Side-chain replacements in a nanobody against ribosomal protein bS16

The target is bS16, a protein of the bacterial small ribosomal subunit. The site spans strand, loop and helical surfaces, mixing arginines with aromatic and aliphatic side chains.

Target sequence: MVKIRLSRFGSTHNPHYRIVVTDVRRPRDGGYIESLGHYDPRKTSETFLKIDAERAAYWIANGAQPTQTARRLLKSQGVKVA

Starting nanobody: QVQLVESGGGLVRPGGSLRLSCAASGSGLFLVYEGWYRQAPGKQRELVARIDSADDTDYADSVKGRFTISRDNAKNAVYLQMNSLKPEDTAVYYCNARDLLNPRNEYWGQGTQVTVSS

Predicted structure:
């Protein structure tokens, strides 16, 4: 089962996230298949969110299941998610 | 208007348990619940437990092994299970959430009192 989720890097007080495609059968710290972008909620610039919409659409069309948070971010960038 | 509502606080004896709940009321904003903080009288507000946008959890050292944070996506709620309560856990507990798409917008609840006393 392939999922789209956020993967944290950075500190608890200054969190940064990659939006990643993963296989649920892998350990959580075992890496990811592909990075689709980032979400940086503490960033002061206007580029706190970036998603490669074409790559995200590809994975969703091939059965990837986004988490609730990833789904909301994808929809905000125009990606169709069921 | 976004309003966070905490519940589940109360008076409990040392060694007891409480379960705090937090949910948003009103508004169609997409909120990400970030965690629980507490503030005892005359003290600074401190982080108790966090569940972040990646579903990673973090706990204050003083509560590790006793408190568990969880999220229920179906009910759009976040919980704090507090076991083995001690008098030093006495405080007002606040939940905290952030607007996912406007992350500078941060919301706090009114707080729920937890009192651990004989």
């Amino acid at each position: 089962m392939v999922k789209i989720r956020l993967s944290r890097f950075g500190s608890t007080h200054n969190p940064h996230y990659r939006i990643v495609v993963t296989d649920v059968r892998r350990p959580r710290d075992g890496g990811y298949i592909e990075s689709l972008g980032h979400y940086d909620p503490r960033k002061t610039s206007e580029t706190f969110l970036k998603i490669d919409a074409e790559r995200a659409a590809y994975w969703i069309a091939n059965g990837a299941q986004p988490t609730q948070t990833a789904r909301r971010l994808l929809k905000s960038q125009g990606v169709k998610v069921a | 208007q976004v309003q966070l509502v905490e519940s589940g606080g109360g008076l409990v004896r040392p060694g007891g348990s409480l379960r705090l709940s937090c949910a948003a009321s009103g508004s169609g904003l997409f909120l990400v619940y970030e965690g629980w903080y507490r503030q005892a009288p005359g003290k600074q507000r401190e982080l108790v437990a966090r569940i972040d946008s990646a579903d990673d959890t973090d706990y204050a050292d003083s509560v590790k092994g006793r408190f568990t944070i969880s999220r229920d996506n179906a009910k759009n709620a976040v919980y704090l299970q507090m076991n083995s309560l001690k008098p030093e856990d006495t405080a007002v507990y606040y939940c905290n959430a952030r607007d996912l798409l406007n992350p500078r917008n941060e919301y706090w609840g009114q707080g729920t009192q937890v009192t651990v006393s004989s």

All structures and binding changes here are computed by a model, not measured. Numbering runs sequentially along each chain, without an antibody scheme. Each variant alters the nanobody's binding loops (CDRs) in the parent sequence, meaning the best design so far.

1. Replacing aspartate 56 with asparagine and aspartate 58 with glutamate, both in CDR2, is computed to be unfavorable. Both aspartates form salt bridges with target Arg8, and Asp56 also pairs with target Arg28. One charge disappears and the other moves outward, but the variant cannot be placed reliably, so the cause is unresolved.

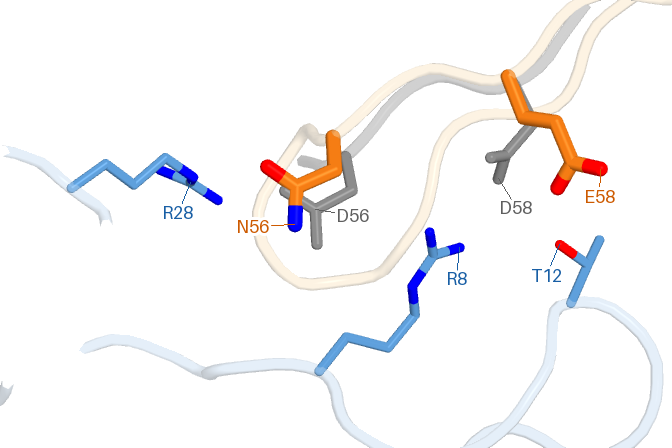
Aspartate 56 to asparagine and aspartate 58 to glutamate are overlaid on the parent pose, with old side chains gray, new ones orange, and target Arg8, Thr12 and Arg28 blue. Each close-up shows one of several predicted models, with close polar atoms joined by dashes; the discussion ignores those that don't recur across predictions.

2. With aspartate 99 to valine and leucine 101 to isoleucine in CDR3, predicted binding is reduced. Asp99 only grazes target Tyr39, while Leu101 rests against target Ser76. No dependable complex emerges, though two side chains that branch next to the backbone might distort the loop.

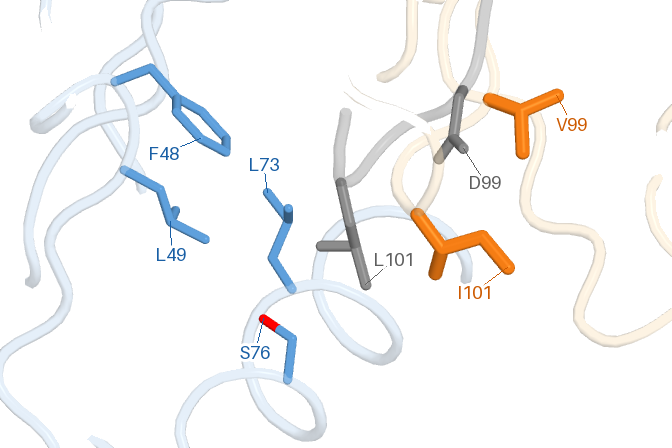
Leucine 101 to isoleucine and aspartate 99 to valine are overlaid on the parent pose, with target Phe48, Leu73 and Ser76.

3. Serine 53 to leucine in CDR2 and leucine 100 to histidine in CDR3 reduce predicted binding. Ser53 touches target Tyr17, and Leu100 nestles among target Tyr39, Thr69, Arg72 and Leu73. Polar histidine may suit that largely nonpolar packing poorly, although the variant's placement is uncertain and either replacement could be responsible.

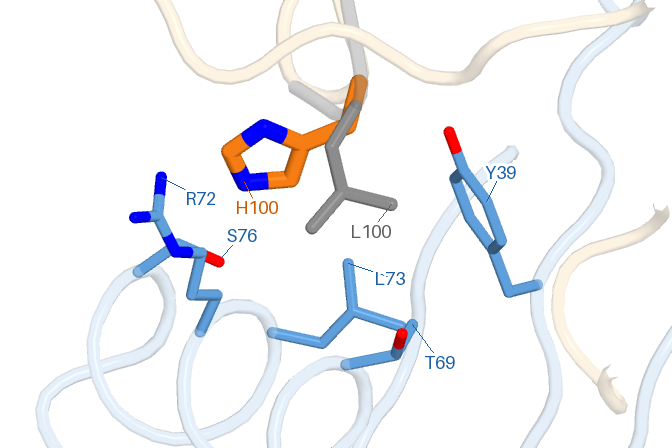
Leucine 100 to histidine is shown with target Tyr39, Thr69, Arg72 and Leu73.

4. The pairing of leucine 31 to phenylalanine in CDR1 with aspartate 58 to histidine is computed to be unfavorable. Leu31 has no consistent target contact, whereas Asp58 pairs with target Arg8 and touches target Thr12. The model settles on no clear arrangement, but a mostly neutral histidine would be expected to lose the salt bridge.

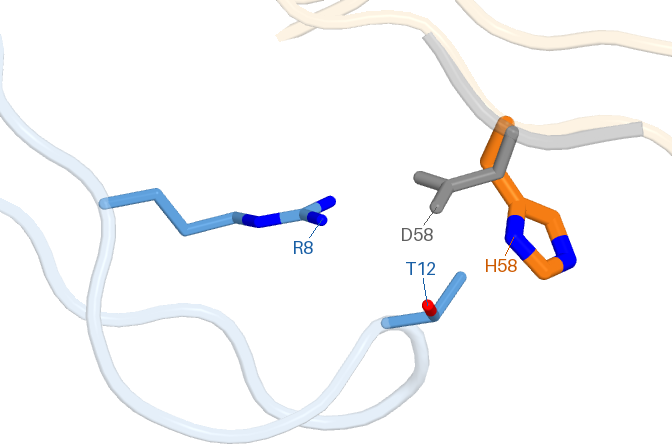
Aspartate 58 to histidine is overlaid on the parent pose beside target Arg8 and Thr12.

5. For phenylalanine 30 to isoleucine in CDR1 and arginine 50 to tyrosine in CDR2, predicted binding is reduced. Phe30 lies against target Arg72, and Arg50 touches target Thr12 near the like charge of target Arg42. Losing an aromatic face against arginine may outweigh any relief of repulsion, but the new contacts cannot be assigned.

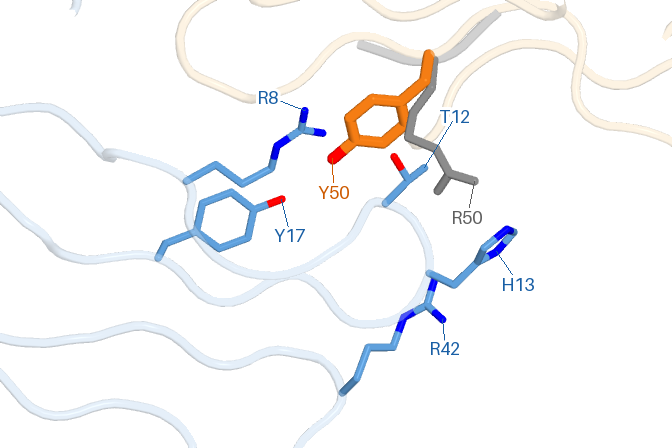
Arginine 50 to tyrosine is overlaid on the parent pose near target Arg8, Thr12 and Arg42.

6. Alanine 54 to methionine in CDR2 and proline 103 to tyrosine in CDR3 are computed to be unfavorable. Ala54 fits against target Leu6, Ser7, Arg8 and Tyr17, while Pro103 meets target Pro41 and Phe48. Both spots may favor compact residues, an inference made without a trustworthy structure of the variant.

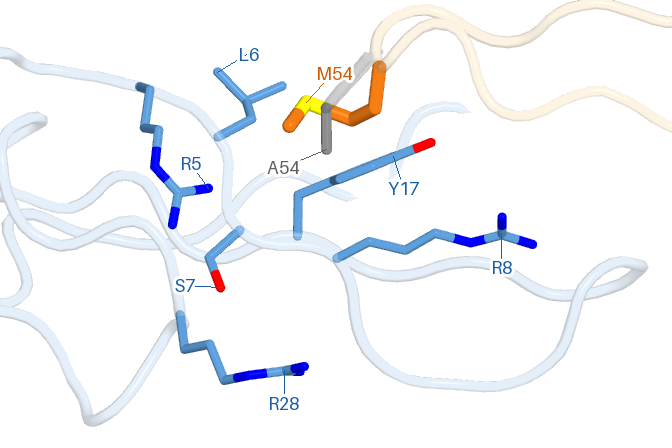
Alanine 54 to methionine is shown with target Leu6, Ser7, Arg8 and Tyr17.

7. Combining arginine 50 to histidine with aspartate 56 to asparagine reduces predicted binding. This largely removes a positive charge near target Arg42 and removes a negative one beside target Arg8 and Arg28, leaving the docking uncertain. As in variant 1, Asn56 comes with a second replacement, so its own effect is unknown.

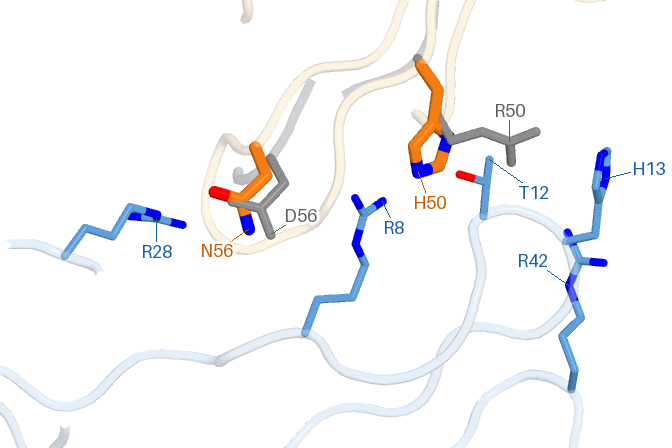
Arginine 50 to histidine and aspartate 56 to asparagine are overlaid on the parent pose near target Arg8, Arg28 and Arg42.

8. With aspartate 56 to glutamate and leucine 100 to tyrosine, predicted binding is reduced. Glutamate retains the charge that faced target Arg8 and Arg28, while tyrosine puts a broad ring where leucine fitted between target Tyr39 and the helix. Crowding is plausible, although no reliable geometry confirms it.

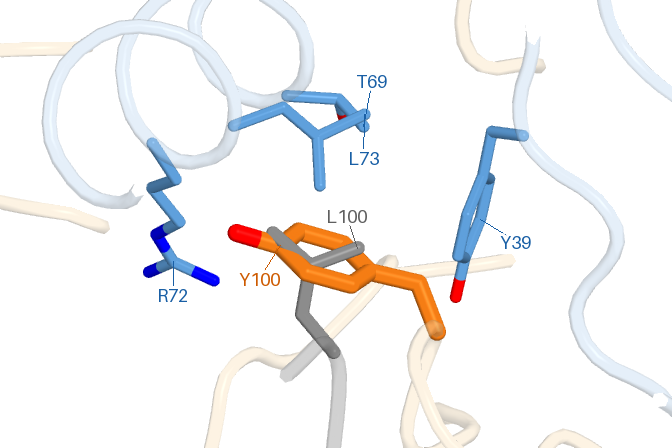
Leucine 100 to tyrosine is shown among target Tyr39, Thr69, Arg72 and Leu73.

9. Aspartate 52 to threonine in CDR2, together with leucine 101 to valine, is computed to be unfavorable. Asp52 forms a salt bridge with target Arg8 and a hydrogen bond with target Tyr17. Threonine cannot supply that charge, and valine may fall short of target Ser76, but the complex is too uncertain to tell which matters.

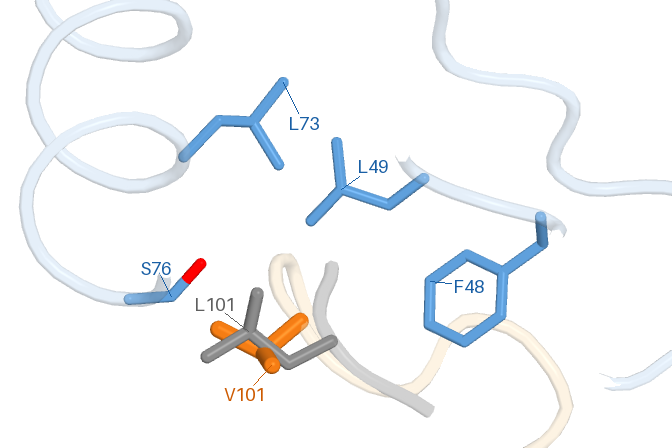
Leucine 101 to valine is overlaid on the parent pose near target Phe48, Leu73 and Ser76.

10. Aspartate 55 to glycine in CDR2 and arginine 104 to glutamine in CDR3 reduce predicted binding. The original residues merely brush target Arg28 and Thr44, respectively, and the variant has no well-defined placement. The contacts do not explain this result.

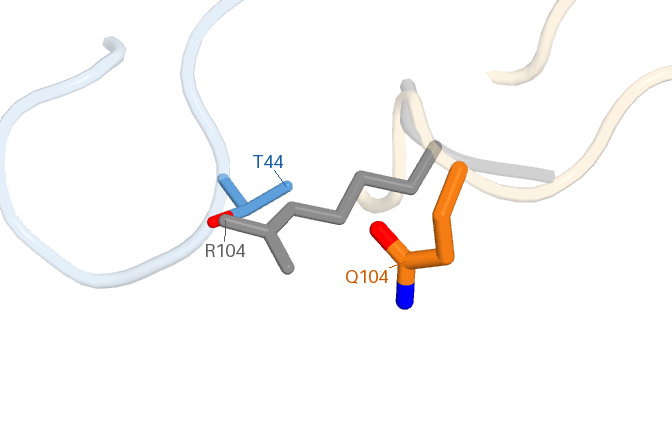
Arginine 104 to glutamine is shown beside target Thr44.

11. With leucine 29 to valine in CDR1 and aspartate 99 to glutamate, predicted binding is improved. Position 29 has no lasting target contact before or after, and Glu99 skims target Tyr39 just as Asp99 did. The contacts offer no explanation, though an effect on loop shape is possible. Both replacements enter the parent sequence.

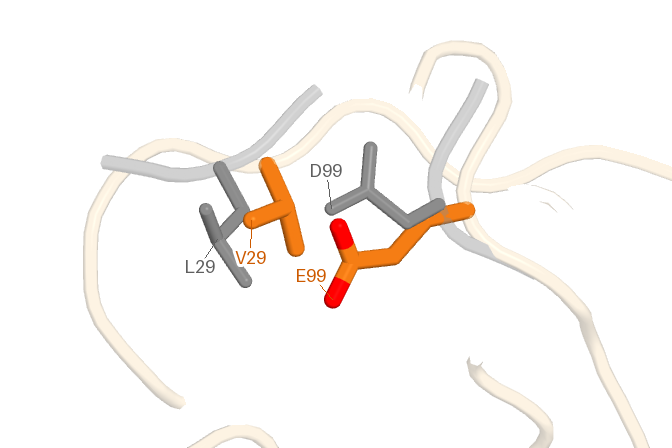
Aspartate 99 to glutamate and leucine 29 to valine are shown with no target residue close enough to draw.

12. Arginine 50 to lysine with aspartate 56 to proline is computed to be unfavorable. In the parent, Arg50 touches target Thr12, and Asp56 pairs with target Arg8 and Arg28. Lysine keeps the positive charge, while proline restricts the backbone and might distort CDR2, though the new interface is unresolved.

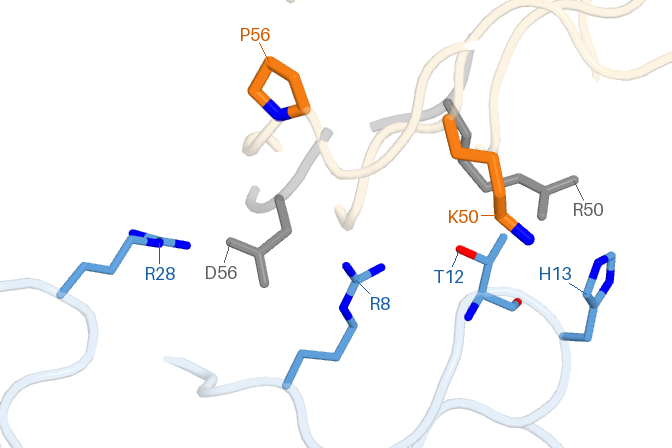
Arginine 50 to lysine and aspartate 56 to proline are overlaid on the parent pose near target Arg8, Thr12 and Arg28.

13. After aspartate 55 to valine and proline 103 to arginine, predicted binding is greatly reduced. Asp55 scarcely reaches target Arg28, but Pro103 sits against target Pro41 and Phe48. A long, charged side chain seems a poor match for those nonpolar rings, although the model finds no convincing orientation to check this against.

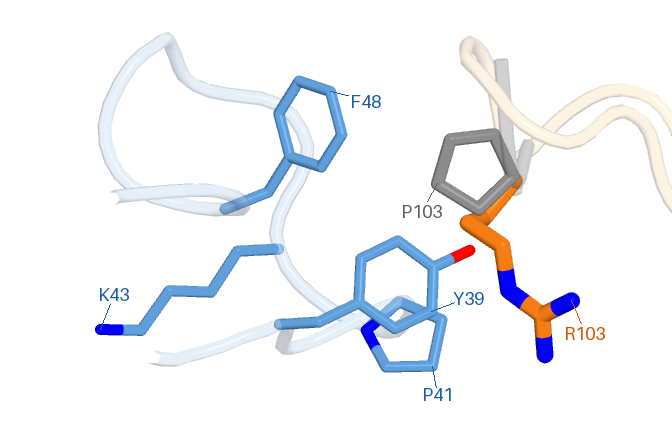
Proline 103 to arginine is overlaid on the parent pose near target Pro41, Lys43 and Phe48.

14. Serine 53 to valine, with asparagine 102 to arginine in CDR3, is computed to be favorable. Where serine touched only target Tyr17, valine also reaches target Leu6 and Tyr39. Position 102 makes no consistent contact either way. Elsewhere, binder Arg104 gains packing against target Thr44, and binder Phe30 loses it against target Thr69. Valine may fill this hydrophobic patch better than serine or the larger leucine of variant 3, but its effect is not isolated. Both replacements are carried forward.

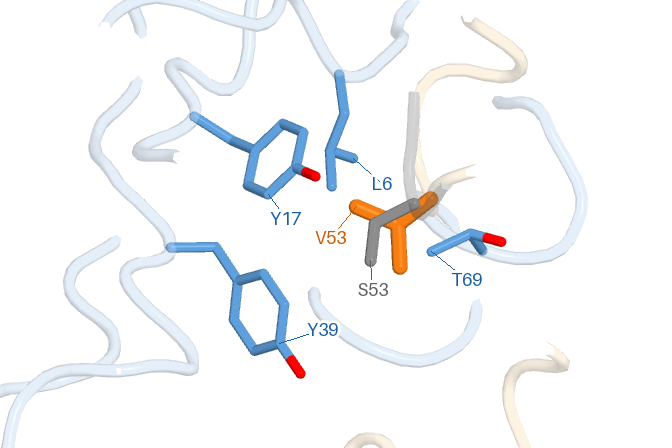
Serine 53 to valine is shown with target Leu6, Tyr17 and Tyr39.

15. Leucine 100 to isoleucine and proline 103 to serine reduce predicted binding. Ile100 keeps the backbone hydrogen bond to target Tyr39 and contact with target Arg72, but loses packing against target Tyr39, Thr69 and Leu73. Ser103 gives up target Pro41 and Phe48. New contacts, including binder Leu101 against target Arg72 and Leu73, apparently fail to compensate, suggesting that shape matters as well as hydrophobicity.

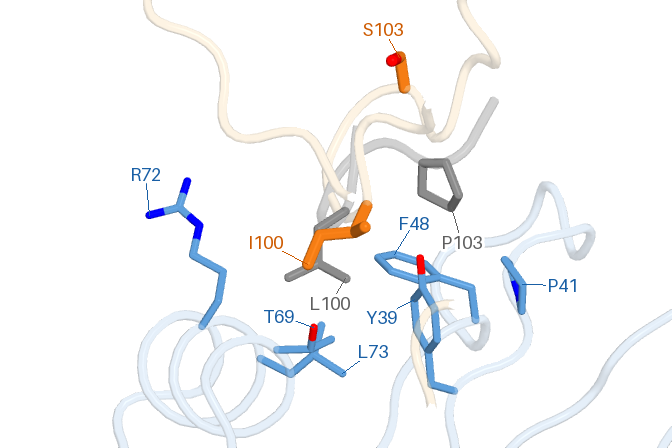
Leucine 100 to isoleucine and proline 103 to serine are shown with target Tyr39, Pro41, Phe48 and Arg72.

16. The combination of leucine 101 to tyrosine and arginine 104 to glycine is computed to be strongly unfavorable. Tyr101 still touches target Ser76, and now lies against target Arg72 and hydrogen-bonds to its backbone. Gly104 loses arginine's packing against target Thr44 and the hydrogen bond to that residue's backbone. Binder Ala54 and Leu100 also lose target Ser7 and Thr69, respectively. These losses, perhaps with a looser CDR3, may outweigh the tyrosine's added contacts.

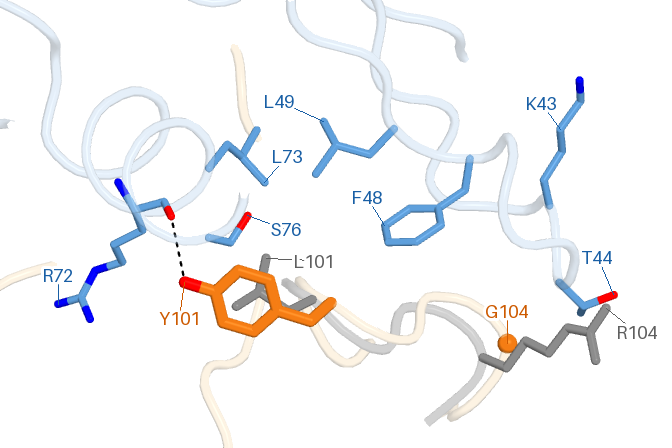
Leucine 101 to tyrosine and arginine 104 to glycine are shown with target Thr44, Arg72 and Ser76.

17. With tyrosine 33 to aspartate in CDR1 and aspartate 56 to isoleucine, predicted binding is greatly improved. Position 33 has no persistent target contact in either form, and Ile56 gives up a salt bridge with target Arg8 while still lying against it. Binder Phe30 regains target Thr69. Binder Arg98 is no longer close to target Arg42, instead hydrogen-bonding to target Tyr39 and touching target Pro41. Isoleucine may suit the aliphatic stem of target Arg8, and Asp33 may help reposition binder Arg98, but neither can be credited alone. Both are kept.

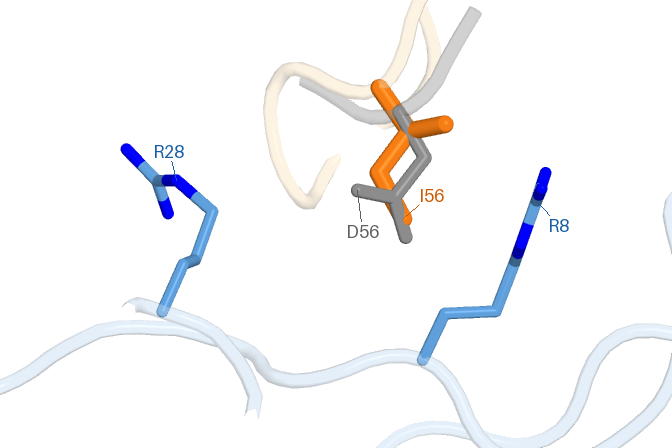
Aspartate 56 to isoleucine is shown beside target Arg8 and Arg28.

Variant 17 is the best design overall, with a confidently modelled interface and predicted binding far better than at the start. It carries Val29, Asp33, Val53, Ile56, Glu99 and Arg102.

Final nanobody: QVQLVESGGGLVRPGGSLRLSCAASGSGVFLVDEGWYRQAPGKQRELVARIDVADITDYADSVKGRFTISRDNAKNAVYLQMNSLKPEDTAVYYCNARELLRPRNEYWGQGTQVTVSS

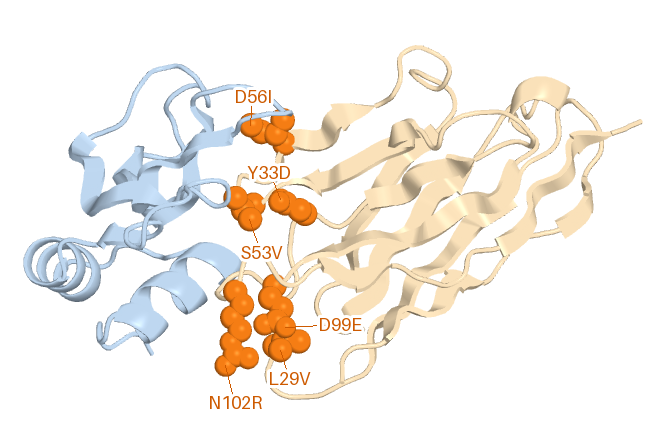
The whole final complex is shown with the target pale blue, the binder pale orange, and side chains that differ from the start as orange spheres.

Against the target's strands, the predictions favor a CDR2 that combines acidic and compact nonpolar side chains. Binder Asp52 and Asp58 pair with target Arg8, while binder Val53 and Ala54 cover target Leu6 and Tyr17. Not every neighbor of an arginine needs to be acidic: binder position 56 accepts isoleucine, at least alongside Asp33.

Across the target's helix and neighboring surface, they favor closely fitting nonpolar residues: binder Phe30 on target Gln68, Thr69 and Arg72, binder Leu100 between target Tyr39 and Leu73, binder Leu101 at target Ser76, and binder Pro103 on target Pro41 and Phe48. Binder Arg98 adds a hydrogen bond to target Tyr39.

The predictions argue against removing the binder's acids at 52 and 58, enlarging Ala54, placing proline at 56, reshaping Leu100 or Leu101, and replacing Pro103 or Arg104. Because all replacements come in pairs, each of these single-position preferences remains an inference.